# Editing a minibinder against a ChsH2 zinc ribbon domain

The starting design is a helical minibinder of 86 residues, modelled with its third and fourth helices lying across the strands and loops of its target, a ChsH2 rubredoxin-like zinc ribbon domain-containing protein from a Nitrososphaerota archaeon.

Target: MKEFLDFLRKGKFRVPTCNNCNAKIWPPSNICKECFSREIRMSKLDPEGQLIEFSESFIDKNKNLGLVEISGIRVIGIINDGNVNQGSIVKLSKCGLDINNSPYYEFTPT

Starting design: NKKLKKAAKKLLKEMKKLEKGEDPKEYLKKIRDFKKEAKKFPKKIREEAKKLLKIARLFLAAIEQGLSPDLIRTTIKDVEEIIKNN

Computed backbone of the complex, before any changes:
């Protein structure tokens, strides 16, 4: 979805949200799966989330991977500190597109 | 432990298939099979099996959400390291 990626390129995470039924659309898509509306807005992210699952990397401590429930969606990203557990409160601290135009999301424990 | 190493090799093979675009339904089946098999492991290696299950679930999410190749490769290498050390 181009609009989502345009915001992400600027370091801003917007949540695709259906204007008709207010469902969050994740992963990003141009069509709401609930009501099939094509009217989709880019809503603000509440940056506080909860860590659902977490794996520490043996190879690279800077690549600890976590699944975060945030603003009604589940986002996979890097957890910037290893002193976390399932249920820990984290904050979206950085996001964007890498050199391959792939999304990245970084979360920091609060 | 020889059973953990064998199970991790099976999981690694399935992770690589998923990276190549194979059906997530088969991957999820293999995760369930791994979980069942892991219940039969000795207590001392069950924690390592839990780590592998977490890696496997997070790997699927990373693939589905299109995360960077560097993160995908790091996750694969973590499983390879577990295999090497067992």
């Amino acid at each position: 979805m181009k609009e989502f990626l345009d915001f992400l390129r600027k370091g801003k995470f917007r949540v695709p949200t259906c204007n008709n039924c207010n469902a969050k659309i994740w992963p990003p898509s141009n069509i709401c799966k609930e009501c099939f509306s094509r009217e989709i807005r880019m809503s603000k992210l509440d940056p506080e989330g909860q860590l659902i699952e977490f794996s520490e990397s043996f190879i690279d401590k800077n690549k600890n991977l976590g699944l975060v429930e945030i603003s009604g969606i589940r986002v996979i990203g890097i957890i910037n500190d290893g002193n976390v557990n399932q249920g820990s409160i984290v904050k979206l601290s950085k996001c964007g597109l890498d050199i391959n135009n792939s999304p990245y999301y970084e979360f920091t424990p609060t | 432990n020889k059973k953990l190493k064998k199970a991790a090799k099976k999981l690694l093979k399935e992770m690589k298939k998923l990276e190549k675009g194979e059906d997530p339904k088969e991957y999820l089946k293999k995760i369930r099979d791994f979980k069942k098999e892991a219940k039969k492991f000795p207590k001392k290696i069950r924690e390592e099996a839990k780590k592998l299950l977490k890696i496997a679930r997070l790997f699927l999410a990373a693939i589905e959400q299109g995360l960077s190749p560097d993160l995908i490769r790091t996750t694969i290498k973590d499983v390879e390291e577990i295999i090497k050390n067992n």

On binder helix 3, R57 forms a salt bridge with target E53, L58 rests among target F54, S55, L65, L67 and I76, and Q65 hydrogen-bonds to the backbone of target R74 and I76. Binder L67, in the following loop, touches target I76 and Y105. On helix 4, D78 hydrogen-bonds to the target's S57–I59 loop.

All structures and binding outcomes here are predictions from a modelled interface, not measurements. Every edit is to the binder, and each design is built on and compared with the best design so far.

## Design 1

Problem: What do R57S and L67N do together?

Solution: Predicted affinity falls. Serine at 57 gives up the salt bridge to target E53. Asparagine at 67 gains a hydrogen bond to the target's I76 backbone but leaves Y105, and binder L58 loses some hydrophobic contact. Either edit could be responsible, and neither is kept.

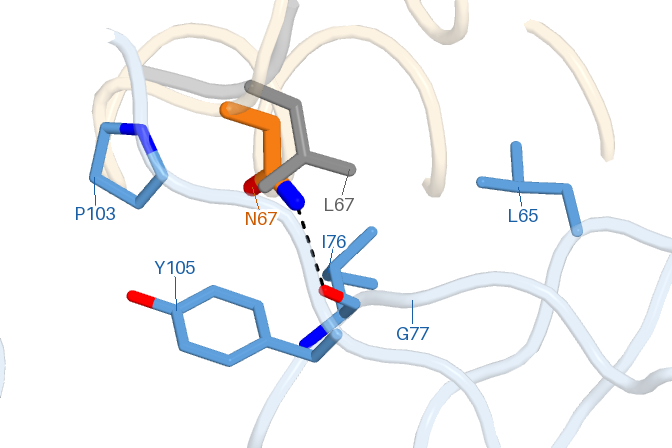
L67N near target I76 and Y105, with the old side chain gray, the new one orange and target residues blue. Throughout, dashed lines are the polar contacts of just the one model drawn; the text follows the consensus of the predictions, so the two can differ.

## Design 2

Problem: How does K50I affect binding?

Solution: The prediction is essentially unchanged. Neither lysine nor isoleucine holds a lasting contact with the target from this helix 3 position, so the added hydrophobic surface seems to have no partner. K50 stays.

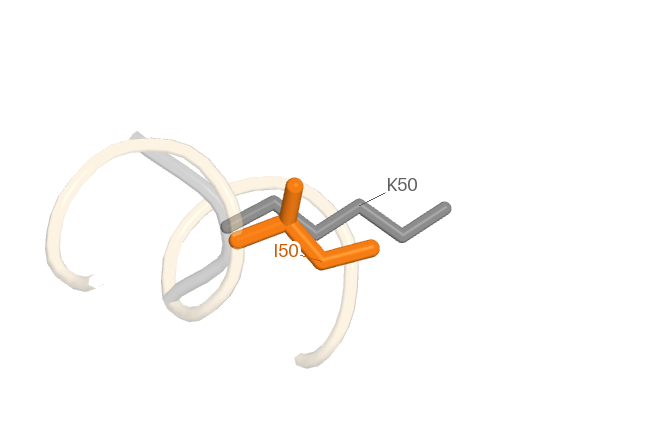
K50I, with no target residue near enough to draw.

## Design 3

Problem: What happens when D78E lengthens an acidic side chain?

Solution: The design is predicted to bind far worse. Glutamate still hydrogen-bonds to target S57 and the F58 backbone, but loses the bond to the I59 backbone. Binder L71 and T74 also part from target K63. The extra carbon probably spoils a close fit to the loop, and D78 stays.

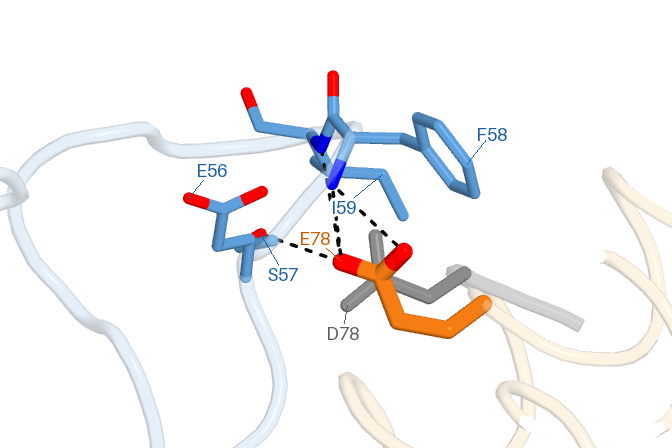
D78E beside target S57, F58 and I59.

## Design 4

Problem: How does P69S, at the start of helix 4, fare?

Solution: It comes out behind in the prediction and is dropped. Proline only grazes target D98, N100 and S102, while serine grazes D98 alone. Such faint contacts explain little, though proline's rigidity may help set the start of the helix.

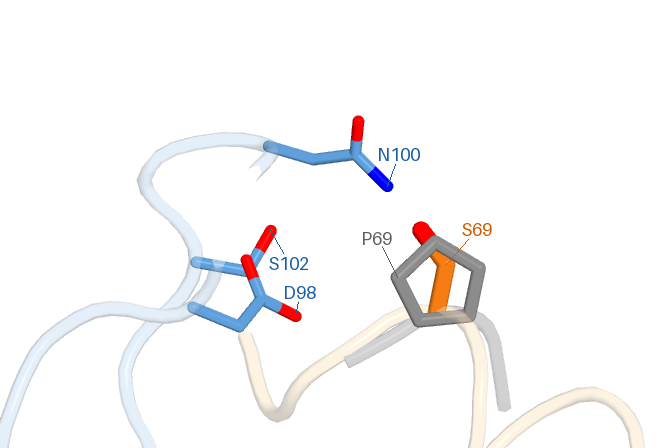
P69S near target D98, N100 and S102.

## Design 5

Problem: What follows from the hydrophobic pair P69L and D78I?

Solution: This design is much less likely to bind, by the model, and is discarded. It has no reliable placement on the target, so its contacts cannot be read. Isoleucine cannot make aspartate's side-chain hydrogen bonds, a plausible cause, but P69L may contribute.

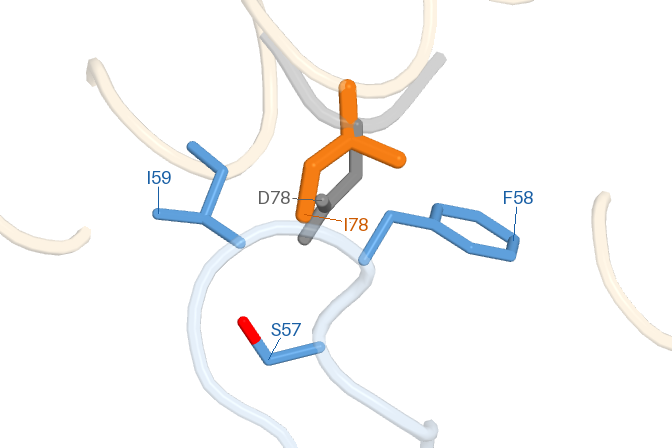
D78I with target S57, F58 and I59.

## Design 6

Problem: What is the effect of L58I, A62T and E81Q?

Solution: Predicted affinity drops, and none is retained. Isoleucine at 58 no longer reaches target L67 and I76. T62 still only brushes target L65 and I76, and Q81 touches target I59 as glutamate did. The changed shape at 58 is the likeliest cause, though it is not isolated.

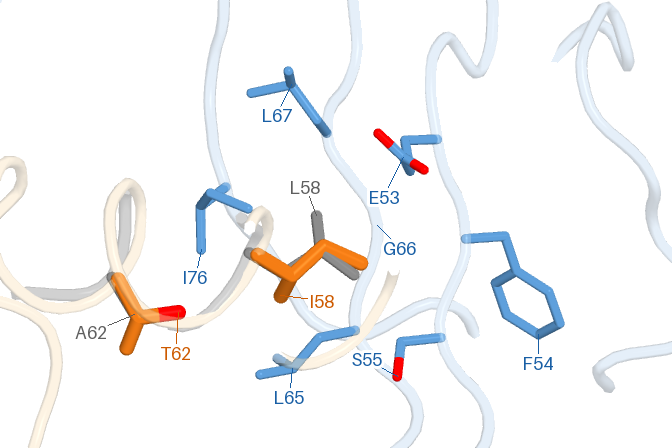
L58I and A62T among target F54, S55, L65, L67 and I76.

## Design 7

Problem: Do G66N and R73E change the prediction?

Solution: The pair comes out ahead in the prediction and makes the new best design so far. Loop position 66 skims target S102 and P103 before and after, and position 73 on helix 4 has no stable contact with either charge. The contacts do not explain the gain or credit either edit.

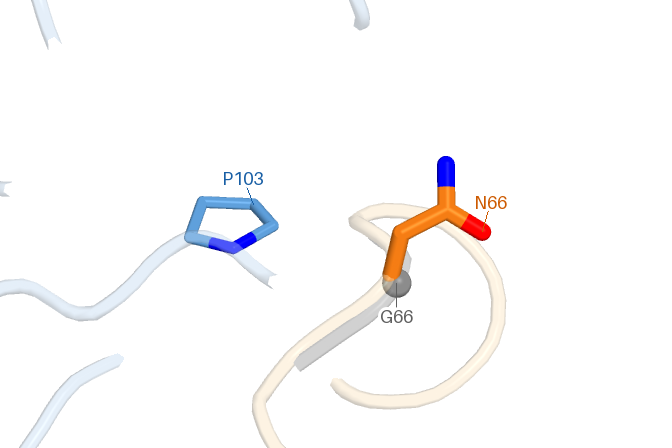
G66N beside target P103.

## Design 8

Problem: Where do K51M, A62V and P69N lead?

Solution: Predicted affinity holds about level, so they are not adopted. Methionine at 51 lies against target F58 as lysine did. V62 gains contact with target L65, while N69 loses proline's glancing contacts. Small gains and losses may cancel.

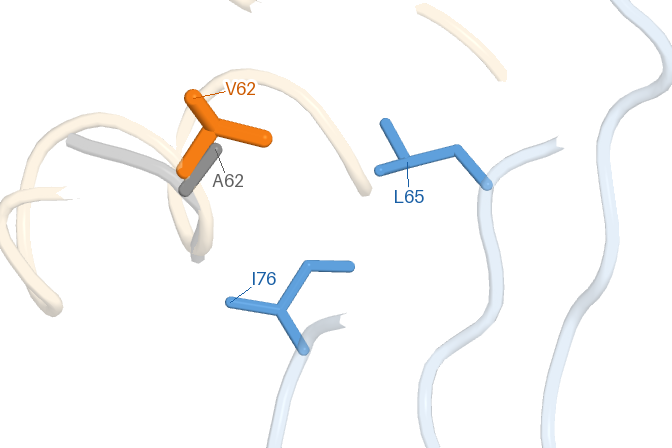
A62V near target L65 and I76.

## Design 9

Problem: Does L67I matter in the binder's loop?

Solution: The model sees little difference. Isoleucine keeps contact with target I76 but loses Y105, while binder S68 gains a hydrogen bond to target D98. The trade appears even, and leucine stays.

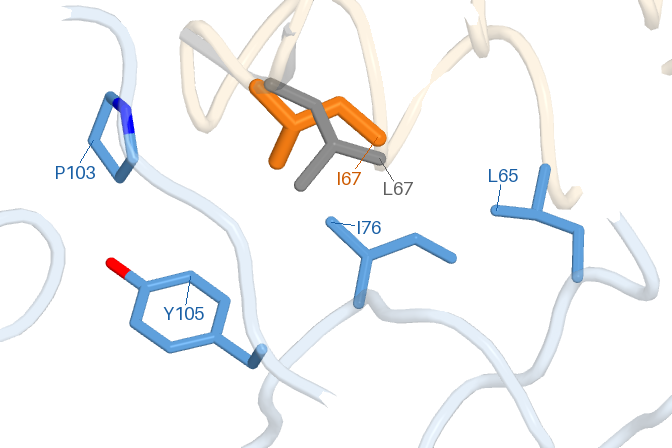
L67I near target I76, P103 and Y105.

## Design 10

Problem: What comes of I55V with D78N?

Solution: Predicted affinity falls sharply, and both are dropped. Binder position 55 only brushes target S55 either way. Asparagine at 78 loses the hydrogen bond to the target's I59 backbone, and binder L71 and T74 leave target K63, just as with glutamate. This points to D78N: an amide has aspartate's size, but lacks its charge and its second oxygen for accepting backbone hydrogen bonds.

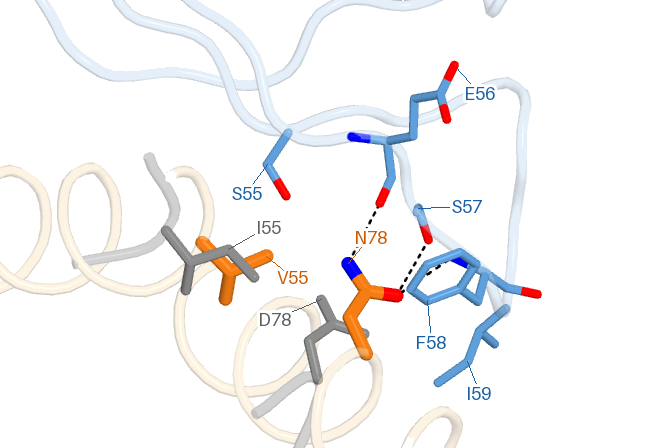
D78N and I55V along target S55 to I59.

## Design 11

Problem: How do K54R and Q65L fare together?

Solution: They come out far behind in the prediction, with no dependable bound arrangement, and are discarded. Binder K54 lay against target E53, while Q65 hydrogen-bonded to target W26 and the backbone of R74 and I76. Arginine preserves the charge at 54, but leucine's side chain cannot make those bonds, so Q65L is the stronger suspect.

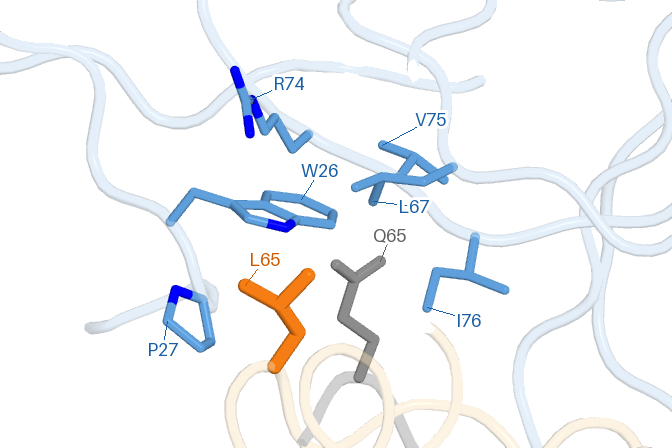
Q65L among target W26, R74, V75 and I76.

## Design 12

Problem: What do L67F, S68A and D78W do?

Solution: The design is predicted to bind much worse and is set aside. The model cannot place it with confidence. Tryptophan puts a bulky ring where aspartate gripped the target's S57–I59 loop, which may be enough, but the two binder loop edits could also matter.

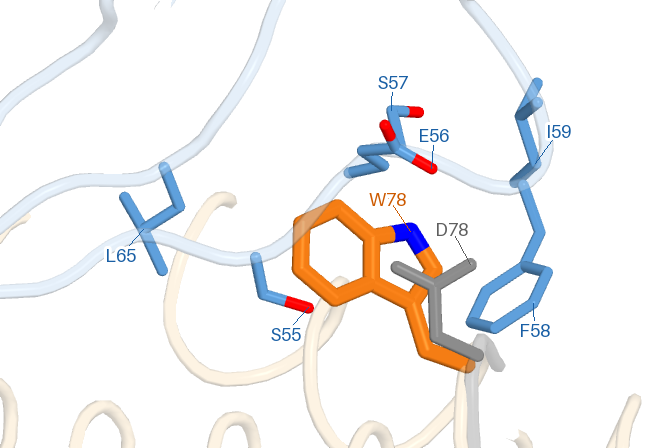
D78W with target S57, F58 and I59.

## Design 13

Problem: What does E81V do on helix 4?

Solution: Predicted affinity rises. Glutamate touched target I59, whereas valine touches both F58 and I59, and a nonpolar side chain plausibly suits these exposed hydrophobic residues. Binder K51 also gains hydrogen bonds to target S55 and the E56 backbone, and K77 meets target I59. This becomes the best design so far.

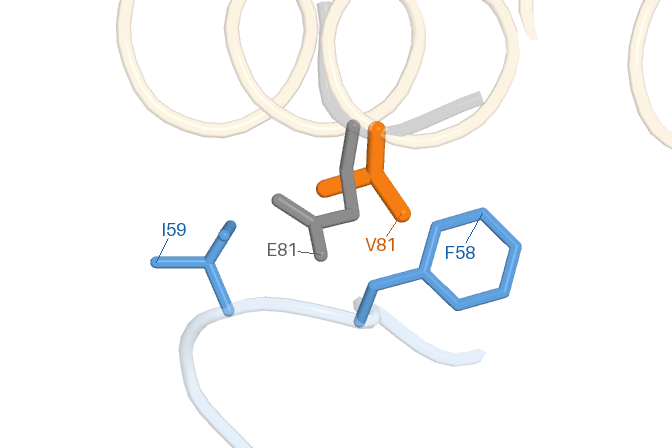
E81V beside target F58 and I59.

## Design 14

Problem: What results from combining L67I with K77Q?

Solution: The prediction hardly moves, and neither is kept. Glutamine at 77 rests on target I59 as lysine did, suggesting the charge matters little. Isoleucine at 67 again loses target Y105, while binder S68 bonds to target D98 and, backbone to backbone, to P103.

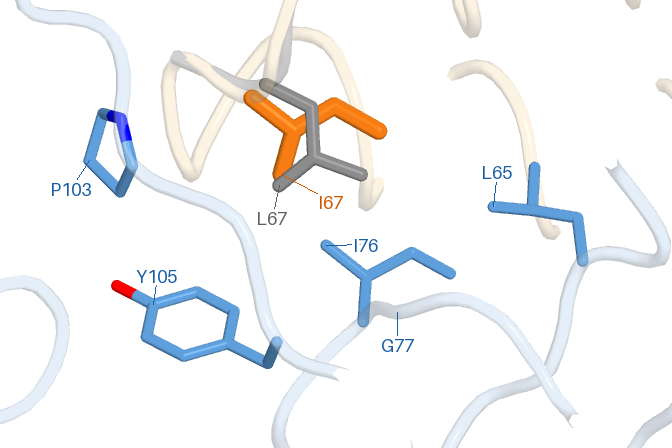
L67I with target I76, G77 and Y105.

## Design 15

Problem: How does the interface respond to L58R and V81I?

Solution: The design is far less likely to bind, by the model, and is rejected. Arginine at 58 gains a salt bridge to target E53 but loses target G66 and L67, and binder K51 loses its hydrogen bonds. I81 keeps valine's contacts, so the probable cause is a long, charged side chain in a largely hydrophobic site.

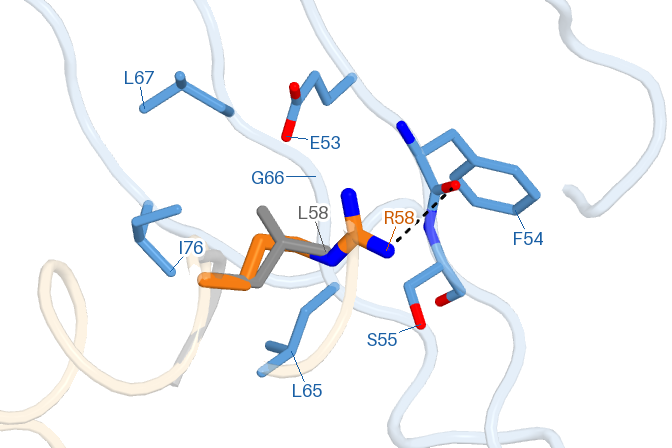
L58R among target E53, F54, L65, L67 and I76.

## Design 16

Problem: What does L67I do alone, now that V81 is present?

Solution: Predicted binding stays about the same. The exchange matches Design 14, with target Y105 lost and binder S68 bonding to target D98 and P103. Either aliphatic side chain seems to serve against target I76, and leucine remains.

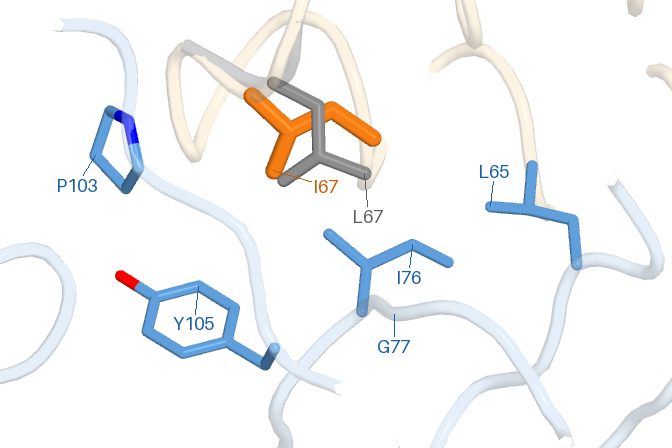
L67I beside target L65, I76 and Y105.

## Design 17

Problem: Does K40G, in helix 2, make a difference?

Solution: It draws level in the prediction and is not carried forward. Neither residue has a persistent target contact. Glycine tends to weaken helices, but no cost shows in the modelled binding.

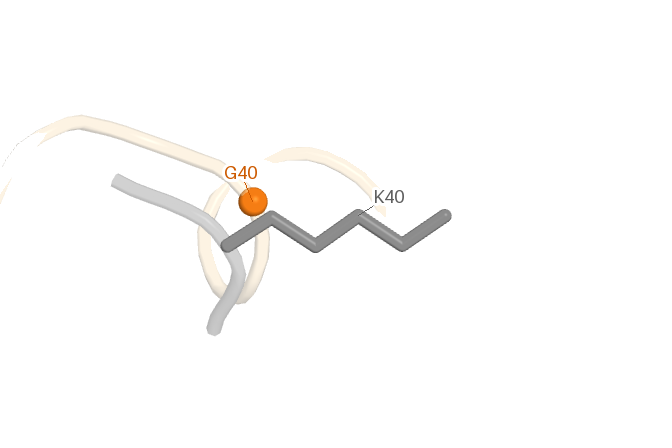
K40G, with no target residue within drawing range.

## Design 18

Problem: What is the outcome of L11I, I45T and A62L?

Solution: The design is predicted to bind better, and all three are kept. Binder positions 11 and 45 make no steady contact with the target. Leucine at 62 settles against target L65 and I76, which alanine only grazed, although binder L58 loses target F54 and G66. Fuller hydrophobic packing is a plausible reason for the gain, but A62L is not tested alone.

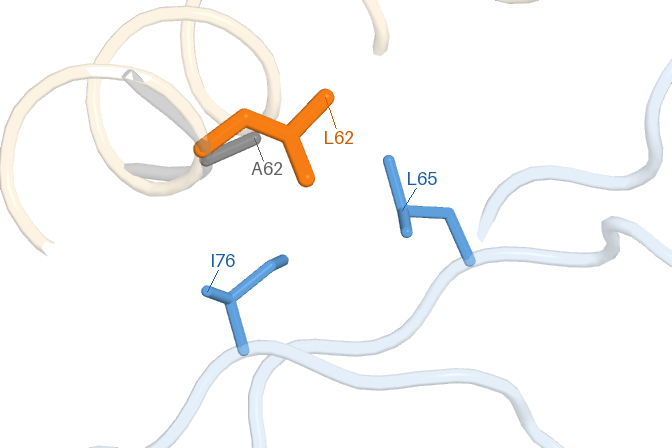
A62L beside target L65 and I76.

## What this target wants from a binder

Design 18 is the overall best, carrying L11I, I45T, A62L, G66N, R73E and E81V. It is predicted to bind far better than the start, with a confidently modelled interface.

Final design: NKKLKKAAKKILKEMKKLEKGEDPKEYLKKIRDFKKEAKKFPKKTREEAKKLLKIARLFLALIEQNLSPDLIETTIKDVEVIIKNN

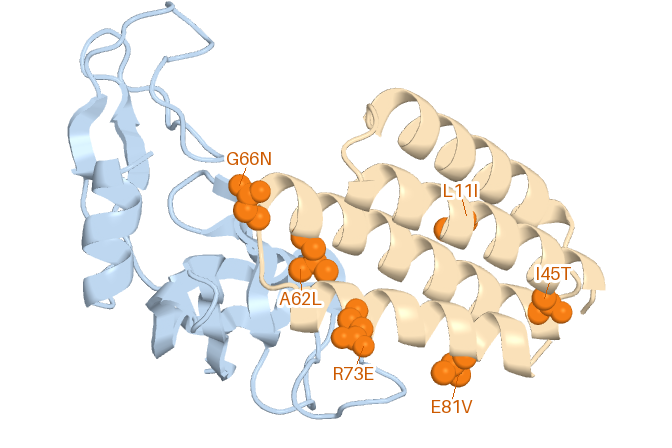
The final complex, with the target pale blue, the binder pale orange and side chains that differ from the start as orange spheres.

The predictions favor two polar anchors on the binder: aspartate at 78 for the target's S57–I59 loop and, less directly shown, glutamine at 65 for target W26 and the R74 and I76 backbone. Every design replacing either falls far behind, even with glutamate or asparagine at 78.

Around these anchors, they favor aliphatic side chains: leucine at 58 and probably 62 over target L65 and I76, leucine or isoleucine at 67 against target I76, and valine at 81 against target F58. The favored design also retains R57 opposite target E53, K51 near target S55 and E56, and P69 at the start of helix 4. N66 and E73 help as a pair, for unclear reasons.

The predictions argue against changing the length or charge of D78, removing the hydrogen bonding of Q65, or putting a charge at binder position 58, even one that gains a salt bridge.